# Mapping a nanobody interface on a MarR-type domain

The target is an HTH marR-type domain-containing protein from Nocardiaceae, a relative of the bacterial MarR family of DNA-binding transcription regulators. The binder is a nanobody, a single antibody domain that usually makes contact through three loops, CDR1, CDR2 and CDR3, with some help from the framework between them. Structures and binding changes alike were computed by a structure prediction model judging the interface; nothing was measured at the bench.

Target sequence: MTEPRWLDDLETRAWLGFVFTRDLIAAAVGRDSLRASNLTYVEYTVLARLADATDHRRSFAELASVLEWSQSRLSHQITRMEKRGLVAREAIPDDARRTAAVLTPKGAEVLATAAPAHVESVRRHMIDVLDRDQLAALADIYDTLLTHHRAPDPGGEACIDHSGAVPREPSPQPG

Starting nanobody: DVQLVESGGGLVQPGGSLRLSCAASESAFRGFLMAWYRQGPGEQRELVAVILRDGTPHYADSVKGRFTISRDNAKNMVYLLMSNLRPEDTAVYYCNRVFMDPWGQGTQVTVSS

Predicted starting complex, target first:
């Protein structure tokens, strides 16, 4: 029975810092979004991911993958947003058993209306709290971690944006 | 870098018309929602119109029937045709992708007799 390599003090601070700041920032931005735009953080995120997709649509499989959600969770979320007129379901050409989520014109207006306040919230809760050196270091850290988690198994390359969901990362920028 | 440059503003009498243009730099804005926003003196920036990639528009209630947004994806251009202008339309007008892009300088529209 081999003991795990326990985290030392610095490693623990880094890990817990990530865990807690993720939750704190997401909650703060979500409260601002609800107050300013009547959108939950999750609703804003779904709208944004559709807005930056080809023809403003994604299959459920693609959207769930981009969000790191189960398709069941996505389906429930899309149903709620459909009732608000923000998104729609469409059958995928040549495969009526598959469904796409599509940004509606009303959803586009709601997102565009909310975006300035969302940017100010992100600035207030994260960006303006940090100096340029901290932002540069943080960006480098995220580049390293994203490269690791999006790298293919040996012998394959992560073709990151086969769906157009997230802006294509042009390179595996070494971390 | 994506640069968005607004132009076509000016001084116009009430009831007049202007056509604003938004040019993207060498980075294509293809695949994005595009929008016009405006900001009056001492006011918050507000949405005027949004246009989907396929050219489908949507308008704020205050400008419906008077303003028309359009896009030319081949030329990386977005337009705002403003008709029947009123003093309350006086603002700096900005185009933007609906994401966290920097604002451009905008173009001033002044509606005054």
């Amino acid at each position: 029975m081999t003991e795990p390599r326990w985290l030392d003090d610095l490693e623990t601070r880094a890990w817990l810092g990530f865990v807690f700041t993720r939750d704190l920032i997401a909650a703060a931005v979500g409260r601002d979004s609800l107050r300013a735009s009547n959108l939950t953080y999750v609703e804003y995120t779904v709208l944004a991911r559709l807005a930056d997709a080809t023809d403003h649509r994604r299959s459920f499989a693609e959207l769930a993958s981009v969000l790191e959600w189960s398709q069941s969770r996505l389906s429930h979320q899309i149903t709620r947003m459909e009732k608000r007129g923000l998104v729609a379901r469409e059958a995928i050409p040549d495969d009526a058993r598959r469904t796409a989520a599509v940004l509606t014109p009303k959803g586009a207006e709601v997102l565009a209306t909310a975006a300035p306040a969302h940017v100010e919230s992100v600035r207030r809760h994260m960006i303006d709290v940090l100096d340029r050196d901290q932002l540069a270091a943080l960006a480098d850290i995220y580049d390293t971690l994203l490269t690791h988690h999006r790298a293919p198994d040996p012998g394959g390359e992560a073709c990151i944006d086969h769906s157009g969901a997230v802006p294509r990362e042009p390179s595996p920028q070494p971390g | 870098d994506v640069q968005l440059v607004e132009s076509g503003g000016g001084l116009v009498q009430p009831g007049g018309s202007l056509r604003l243009s938004c040019a993207a730099s060498e980075s294509a804005f293809r695949g994005f929602l595009m929008a016009w926003y405006r900001q009056g003196p001492g006011e918050q920036r507000e949405l005027v119109a949004v246009i989907l990639r396929d050219g489908t528009p949507h308008y704020a209630d205050s400008v419906k029937g008077r303003f028309t947004i359009s896009r030319d994806n081949a030329k990386n251009m977005v337009y705002l045709l403003m008709s029947n202008l009123r003093p309350e339309d006086t603002a700096v007008y900005y185009c933007n992708r609906v994401f966290m892009d920097p604002w451009g300088q905008g173009t001033q529209v002044t509606v005054s007799s």

Residues in both chains are numbered sequentially from the first one shown, not by an antibody scheme.

The starting design could not be placed on the target with any confidence. Its CDR1 is rich in phenylalanine, its CDR2 runs from Val50 through Leu52 and Arg53 to His58, and its short CDR3 carries Val98, Phe99 and Met100. Which of these residues faced the target was therefore an open question. Each mutant below was built on the working design, meaning the best one so far, and was compared with it.

## The leucines of CDR1 and CDR2

With L33D/L52V, this binder was predicted to grip the target worse. The first mutation put an acid in place of a leucine in CDR1, and the second trimmed a leucine in CDR2 to valine. Neither the parent nor the mutant had a dependable pose, so no contacts explain the drop, and the two mutations cannot be told apart. The starting design remained the working design.

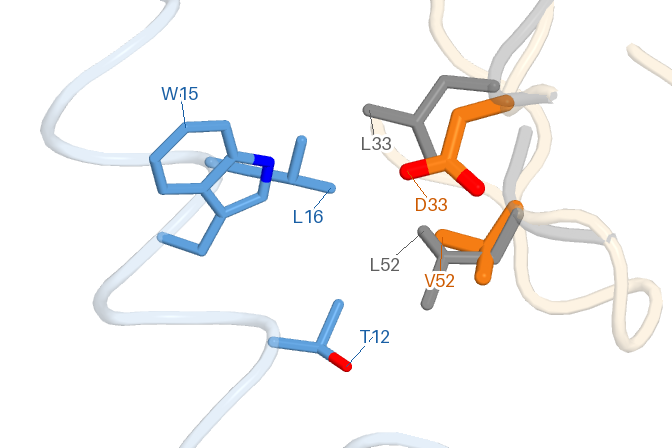
L33D/L52V, with the old side chains in gray, the new ones in orange and target residues Thr12, Trp15 and Leu16 in blue. In every panel, a dashed line is a polar contact in that particular model; a bond that most other predictions lack is treated as absent in the text.

Introducing L33V into the binder lowered its predicted affinity for the target. This mutation stood alone: Leu33 in CDR1 became a valine, still nonpolar but smaller. With no reliable placement before or after, the contacts are silent, though the loss of side-chain size may have mattered. The starting design was kept.

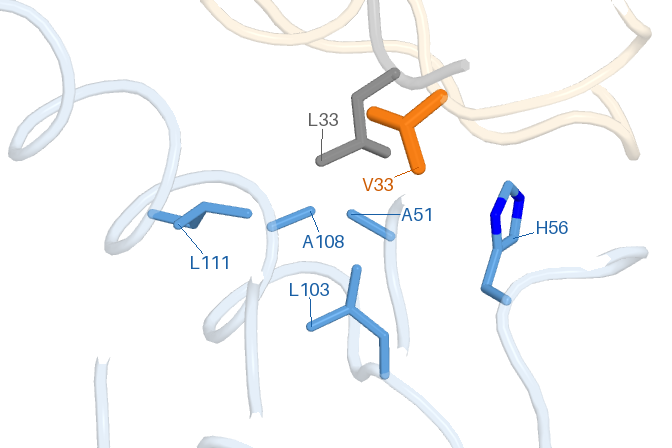
L33V in CDR1, shown with target residues Ala51, His56, Leu103, Ala108 and Leu111.

L52E was logged next, and predicted affinity for the target worsened. Here the CDR2 leucine gave way to a negatively charged glutamate. Again neither version was confidently placed, so the structure offers no contact to blame; a charge replacing a greasy side chain is a plausible cause, no more. The working design did not change.

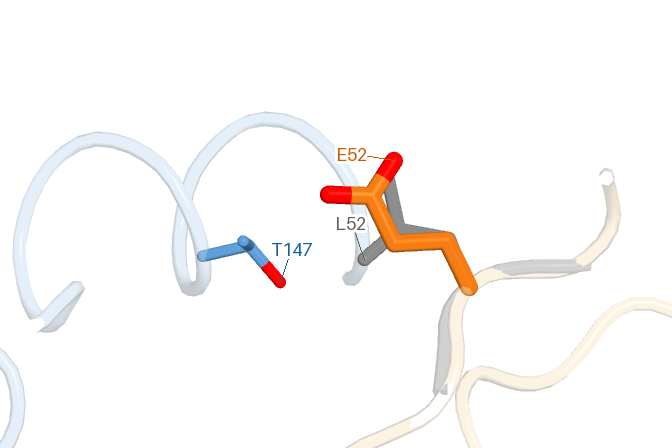
L52E in CDR2, shown with target residue Thr147.

## The end of CDR2 and the CDR3 loop

With Y59K/V98K, this binder was predicted to hold the target less well. One lysine replaced a tyrosine at the end of CDR2, the other a valine in CDR3. No trustworthy pose existed on either side of the comparison, so the result goes unexplained by contacts and belongs to the pair rather than to either lysine. The starting design still stood.

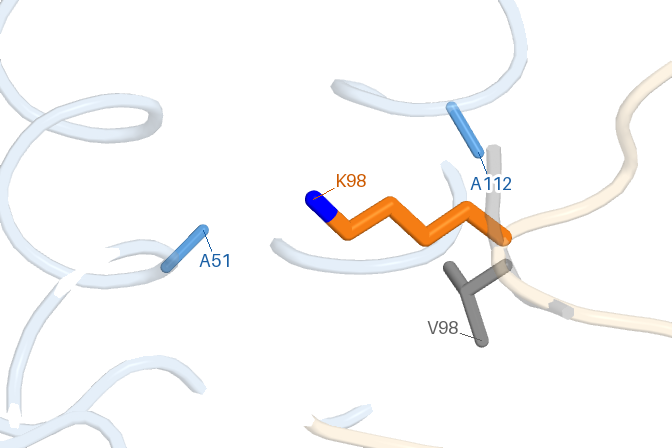
V98K in CDR3, from the Y59K/V98K mutant, shown with target residues Ala51 and Ala112.

Introducing M100Y into the binder raised its predicted affinity for the target. Met100 in CDR3 had no confidently modelled contact, whereas Tyr100 was placed with a hydrogen bond to the target's Asp52. Tyrosine's hydroxyl can make such a bond and methionine's side chain has no equivalent group, which probably contributed. M100Y was carried forward into a new working design.

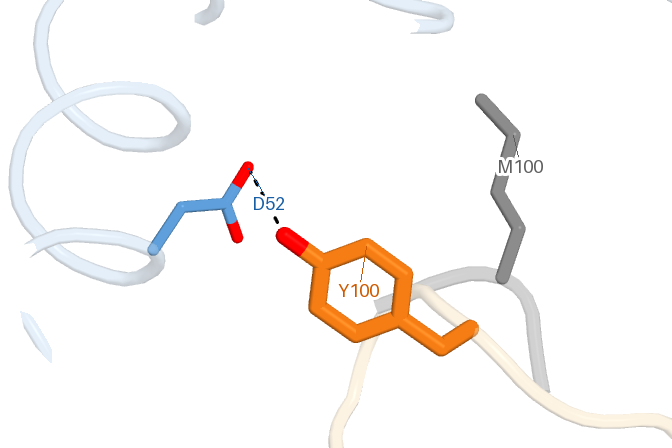
M100Y in CDR3, shown with target residue Asp52.

## The rim and centre of CDR2

H58D was logged on this design, with predicted affinity for the target maintained. In the working design, the binder's His58 lay against Pro105, Lys106 and Glu109 of the target and hydrogen-bonded to Glu109. Asp58 still touched Pro105 and Glu109, but it lost Lys106 and brought a negative charge close to the negative Glu109. The packing that survived may have offset that repulsion. With no gain, His58 stayed.

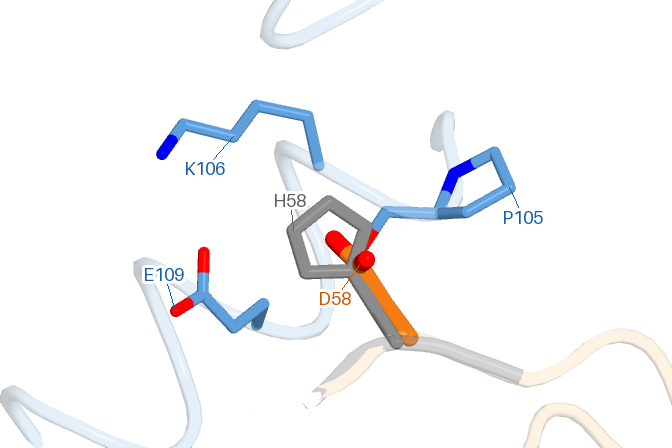
H58D in CDR2, shown with target residues Pro105, Lys106 and Glu109.

With L52I, this binder was predicted to grip the target worse. Leu52 could now be seen at work, resting on the target's His56 and Ala108. Isoleucine is just as nonpolar and much the same size, yet the confident placement was gone. That suggests the shape of the side chain counts here as well as its greasiness. Leu52 was retained.

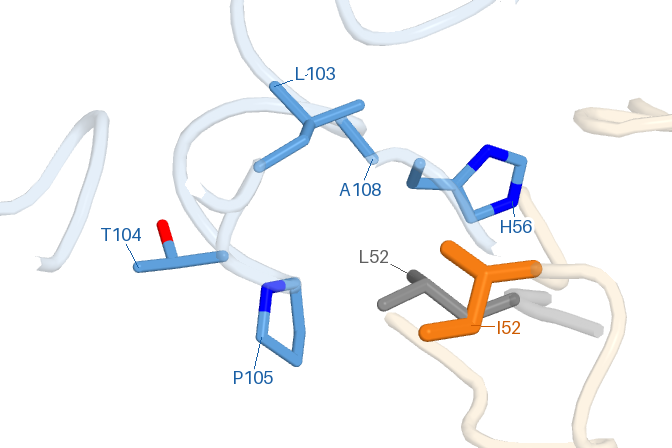
L52I in CDR2, shown with target residues His56, Leu103, Thr104, Pro105 and Ala108.

Introducing L52N into the binder sharply lowered its predicted affinity for the target. The leucine's contacts with His56 and Ala108 were replaced by no dependable pose at all. Asparagine is polar, and its amide likely gains little beside the methyl group of an alanine. The working design kept its leucine.

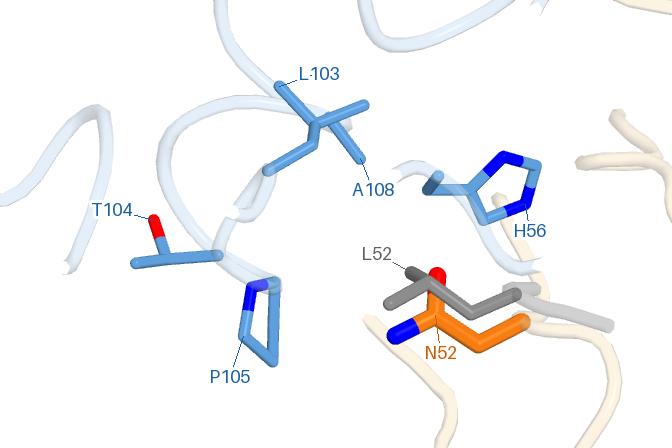
L52N in CDR2, shown with target residues His56, Leu103, Thr104, Pro105 and Ala108.

L52K was logged at the same position, and predicted affinity for the target worsened by a wide margin. Once more the packing of Leu52 on His56 and Ala108 had no confident successor. A lysine carries a positive charge that a nonpolar neighbour such as Ala108 cannot satisfy, a probable reason for the fall. The working design was unchanged.

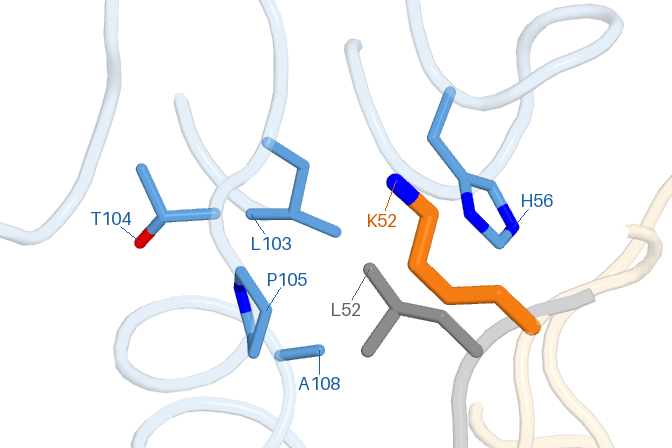
L52K in CDR2, shown with target residues His56, Leu103, Thr104, Pro105 and Ala108.

With R53G, this binder was predicted to grip the target better. Arg53, next to Leu52 in CDR2, had made a salt bridge with the target's Asp55, packed on His56 and hydrogen-bonded to His56 through its own backbone. Gly53 kept only the backbone bond, and the binder's Val50 also lost its contact with Ala112. On contacts alone this looks like a loss, so they do not explain the gain. R53G joined the working design.

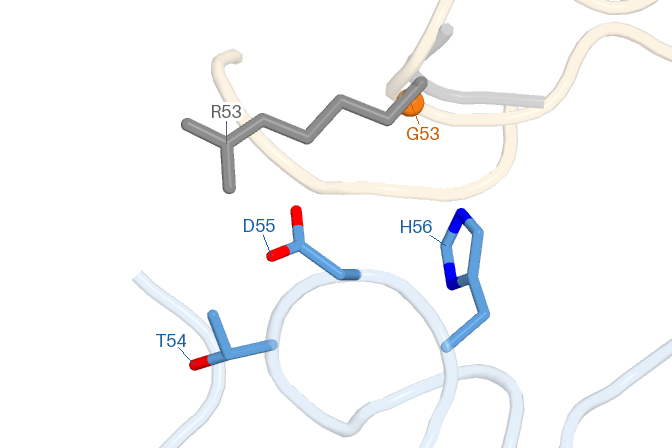
R53G in CDR2, shown with target residues Thr54, Asp55 and His56.

Introducing H58D into this updated binder left its predicted affinity for the target about the same. His58 had been touching Pro105 and Glu109, with a hydrogen bond to Glu109; Asp58 kept both neighbours but set like charges close together. Elsewhere, the binder's Val50 gained Ala112 while its Val98 let go of Leu111. These small exchanges may roughly cancel. His58 was kept.

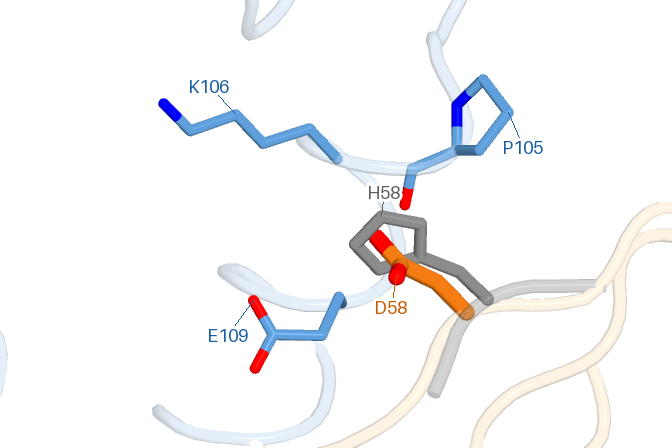
H58D in CDR2 on the design carrying R53G, shown with target residues Pro105, Lys106 and Glu109.

## Where CDR1, CDR2 and CDR3 meet the helix

L33E/V50I was logged, and predicted affinity for the target worsened greatly. Leu33 in CDR1 had packed on the target's Ala108, and Val50, at the start of CDR2, on Ala108 and Glu109. With both mutations in place, neither residue was confidently positioned. A glutamate facing an alanine, with the acidic Glu109 also in the area, is a likely source of trouble, but the pair was never separated. The working design kept both original residues.

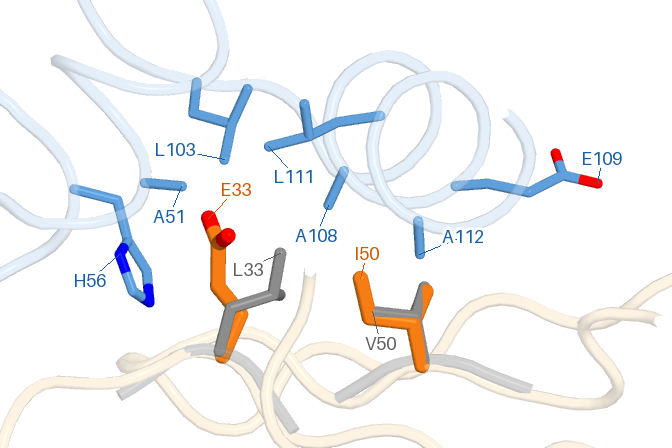
L33E/V50I, shown with target residues Ala51, His56, Leu103, Ala108, Glu109, Leu111 and Ala112.

With F99G, this binder was predicted to grip the target more strongly. Phe99 in CDR3 had packed on the target's Tyr44; Gly99, with no side chain to offer, only brushed Ala115 and Val119. Meanwhile the binder's Val50 gained contact with Ala112. Removing the bulky ring may have let the rest of the interface settle more closely, though the contacts only hint at this. F99G was carried forward.

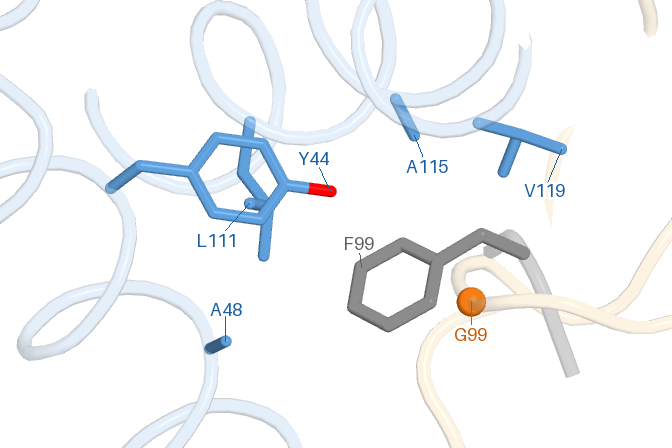
F99G in CDR3, shown with target residues Tyr44, Ala48, Leu111, Ala115 and Val119.

Introducing L52H into the binder greatly lowered its predicted affinity for the target. Unusually for this position, the modelled contacts survived: His52 packed on His56 and Ala108 just as Leu52 had. The list of neighbours therefore does not account for the drop. What changed was the chemistry, and a polar ring is probably a poorer match for Ala108 than a leucine. Leu52 stayed.

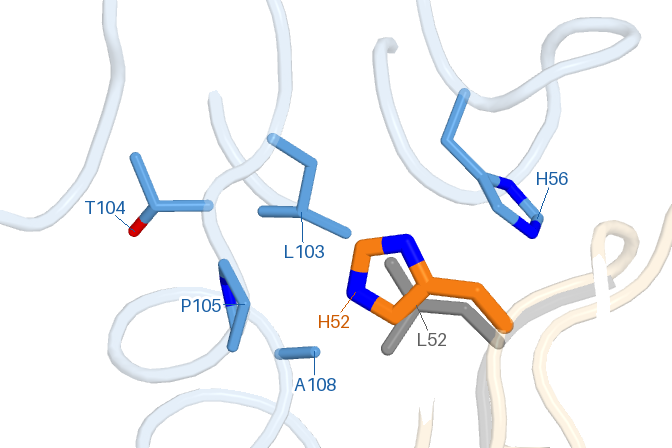
L52H in CDR2, shown with target residues His56, Leu103, Thr104, Pro105 and Ala108.

## The outer part of CDR1

F29S/F32H was logged, and predicted affinity for the target improved. Both mutations replaced a phenylalanine in CDR1 with something more polar. Position 29 had no steady contact with the target before or after, and position 32 grazed His56 in both versions. The contacts do not explain the gain, and neither mutation can claim it alone. The pair entered the working design.

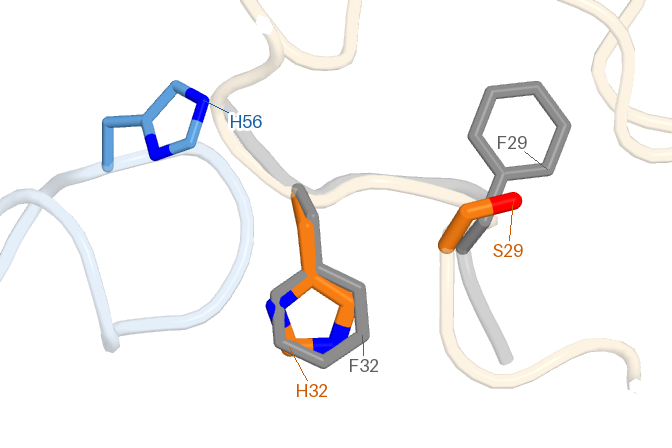
F29S/F32H in CDR1, shown with target residue His56.

## CDR2 again, from loop to helix

With G53E, this binder was predicted to grip the target worse. Gly53 had contributed a hydrogen bond from its backbone to the target's His56. Glu53 preserved that bond and added packing on His56, but it also placed a negative charge near the target's Asp55. Repulsion between the two acids is the likely cost. The glycine was kept.

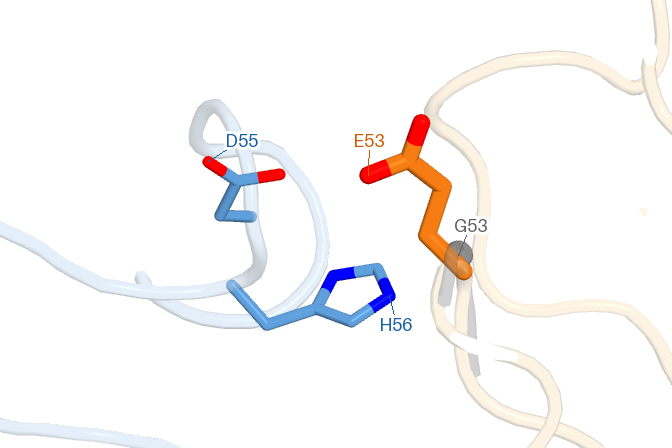
G53E in CDR2, shown with target residues Asp55 and His56.

Introducing H58D into the current binder kept its predicted affinity for the target roughly level. His58 had packed on Pro105, Lys106 and Glu109 and hydrogen-bonded to Glu109. Asp58 gave up Lys106 and that bond, and again sat close to a like charge. Its remaining contacts with Pro105 and Glu109 may be why the change was tolerated. The working design kept its histidine.

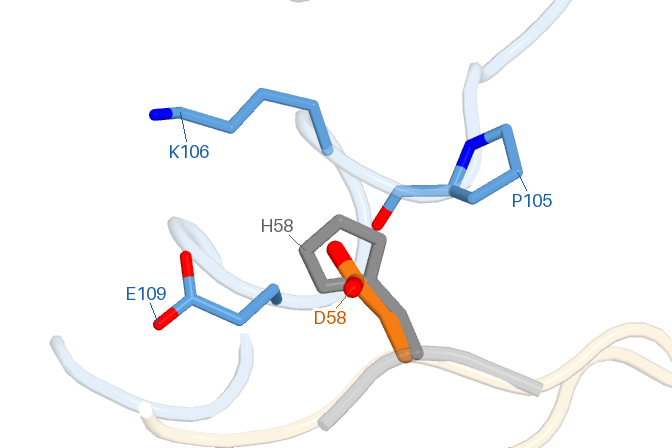
H58D in CDR2 on the design carrying F29S/F32H, shown with target residues Pro105, Lys106 and Glu109.

V50R was logged, with predicted affinity for the target far worse. Val50 had nestled against Ala108, Glu109 and Ala112; Arg50 kept only Ala112, and the whole pose shifted. The binder's Leu47 lost Glu109, its Leu52 lost Ala108 and its His58 lost Pro105. Arginine's positive charge might have been expected to pair with Glu109, but no such contact appeared, and its bulk probably disrupted the close packing. Val50 was retained.

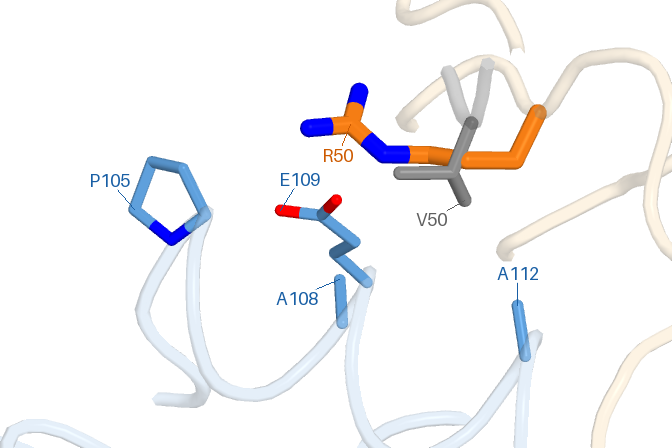
V50R in CDR2, shown with target residues Pro105, Ala108, Glu109 and Ala112.

## The finished interface

The best design overall was the one carrying M100Y, R53G, F99G and F29S/F32H. It was predicted to bind far better than the starting nanobody, and its pose was now a confident one.

Final design: DVQLVESGGGLVQPGGSLRLSCAASESASRGHLMAWYRQGPGEQRELVAVILGDGTPHYADSVKGRFTISRDNAKNMVYLLMSNLRPEDTAVYYCNRVGYDPWGQGTQVTVSS

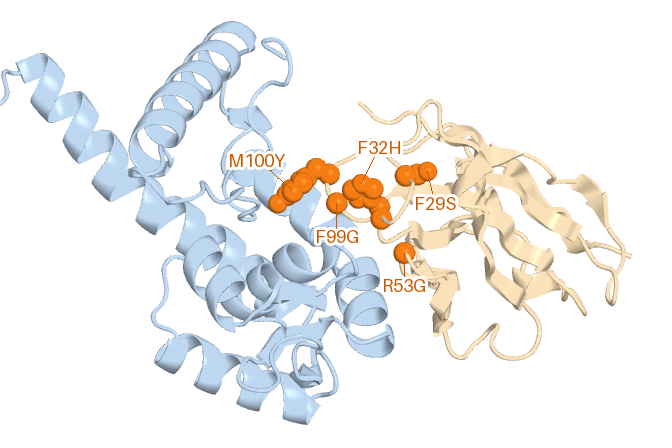
The whole final complex, with the target in pale blue, the binder in pale orange and the side chains that differ from the start as orange spheres.

## What this target wants from a binder

The modelled site is mostly a helical surface lined with small nonpolar residues, notably Ala108, Ala112 and Pro116, with the acidic Glu109 among them and His56 on a nearby loop. The predictions favor a compact, nonpolar centre in the binder. Leucine at position 52 matters most clearly: isoleucine, asparagine, lysine, glutamate and histidine were each predicted to be worse on their own, so neither greasiness alone nor the right neighbours were enough.

Leu33 and Val50 belong to the same centre. Valine at 33 was predicted to be worse, as were both mutants with an acid there, though each of those carried a second mutation. At 50, arginine was strongly disfavored, while isoleucine was tried only alongside L33E and remains unresolved.

Around that centre, the needs differ. Position 53 is predicted to do best as glycine, which reaches His56 through its backbone; an acid there meets Asp55, and even a salt-bridging arginine ranked lower. Position 58 accepts histidine or aspartate about equally, so the hydrogen bond to Glu109 seems dispensable. In CDR3, tyrosine is preferred over methionine at 100, where the final model has it bonding to His118 and packing on Val119, and glycine over phenylalanine at 99. The more polar pair at 29 and 32 was favored too, for reasons the contacts do not show.

Other residues look useful from their contacts alone. Tyr37 packs on Ala112 and Pro116 and its side chain hydrogen-bonds to the backbone of Ala112; Leu47 packs on Glu109, Ala112 and Thr113; Trp103 packs on Pro116; and Val98 packs on Leu111 and Ala112. The first three were never varied, and Val98 was changed only together with Tyr59, so keeping them is the cautious choice. Above all, the predictions advise against placing charged or polar side chains at position 52, against a bulky charge at 50, and against an acid beside Asp55.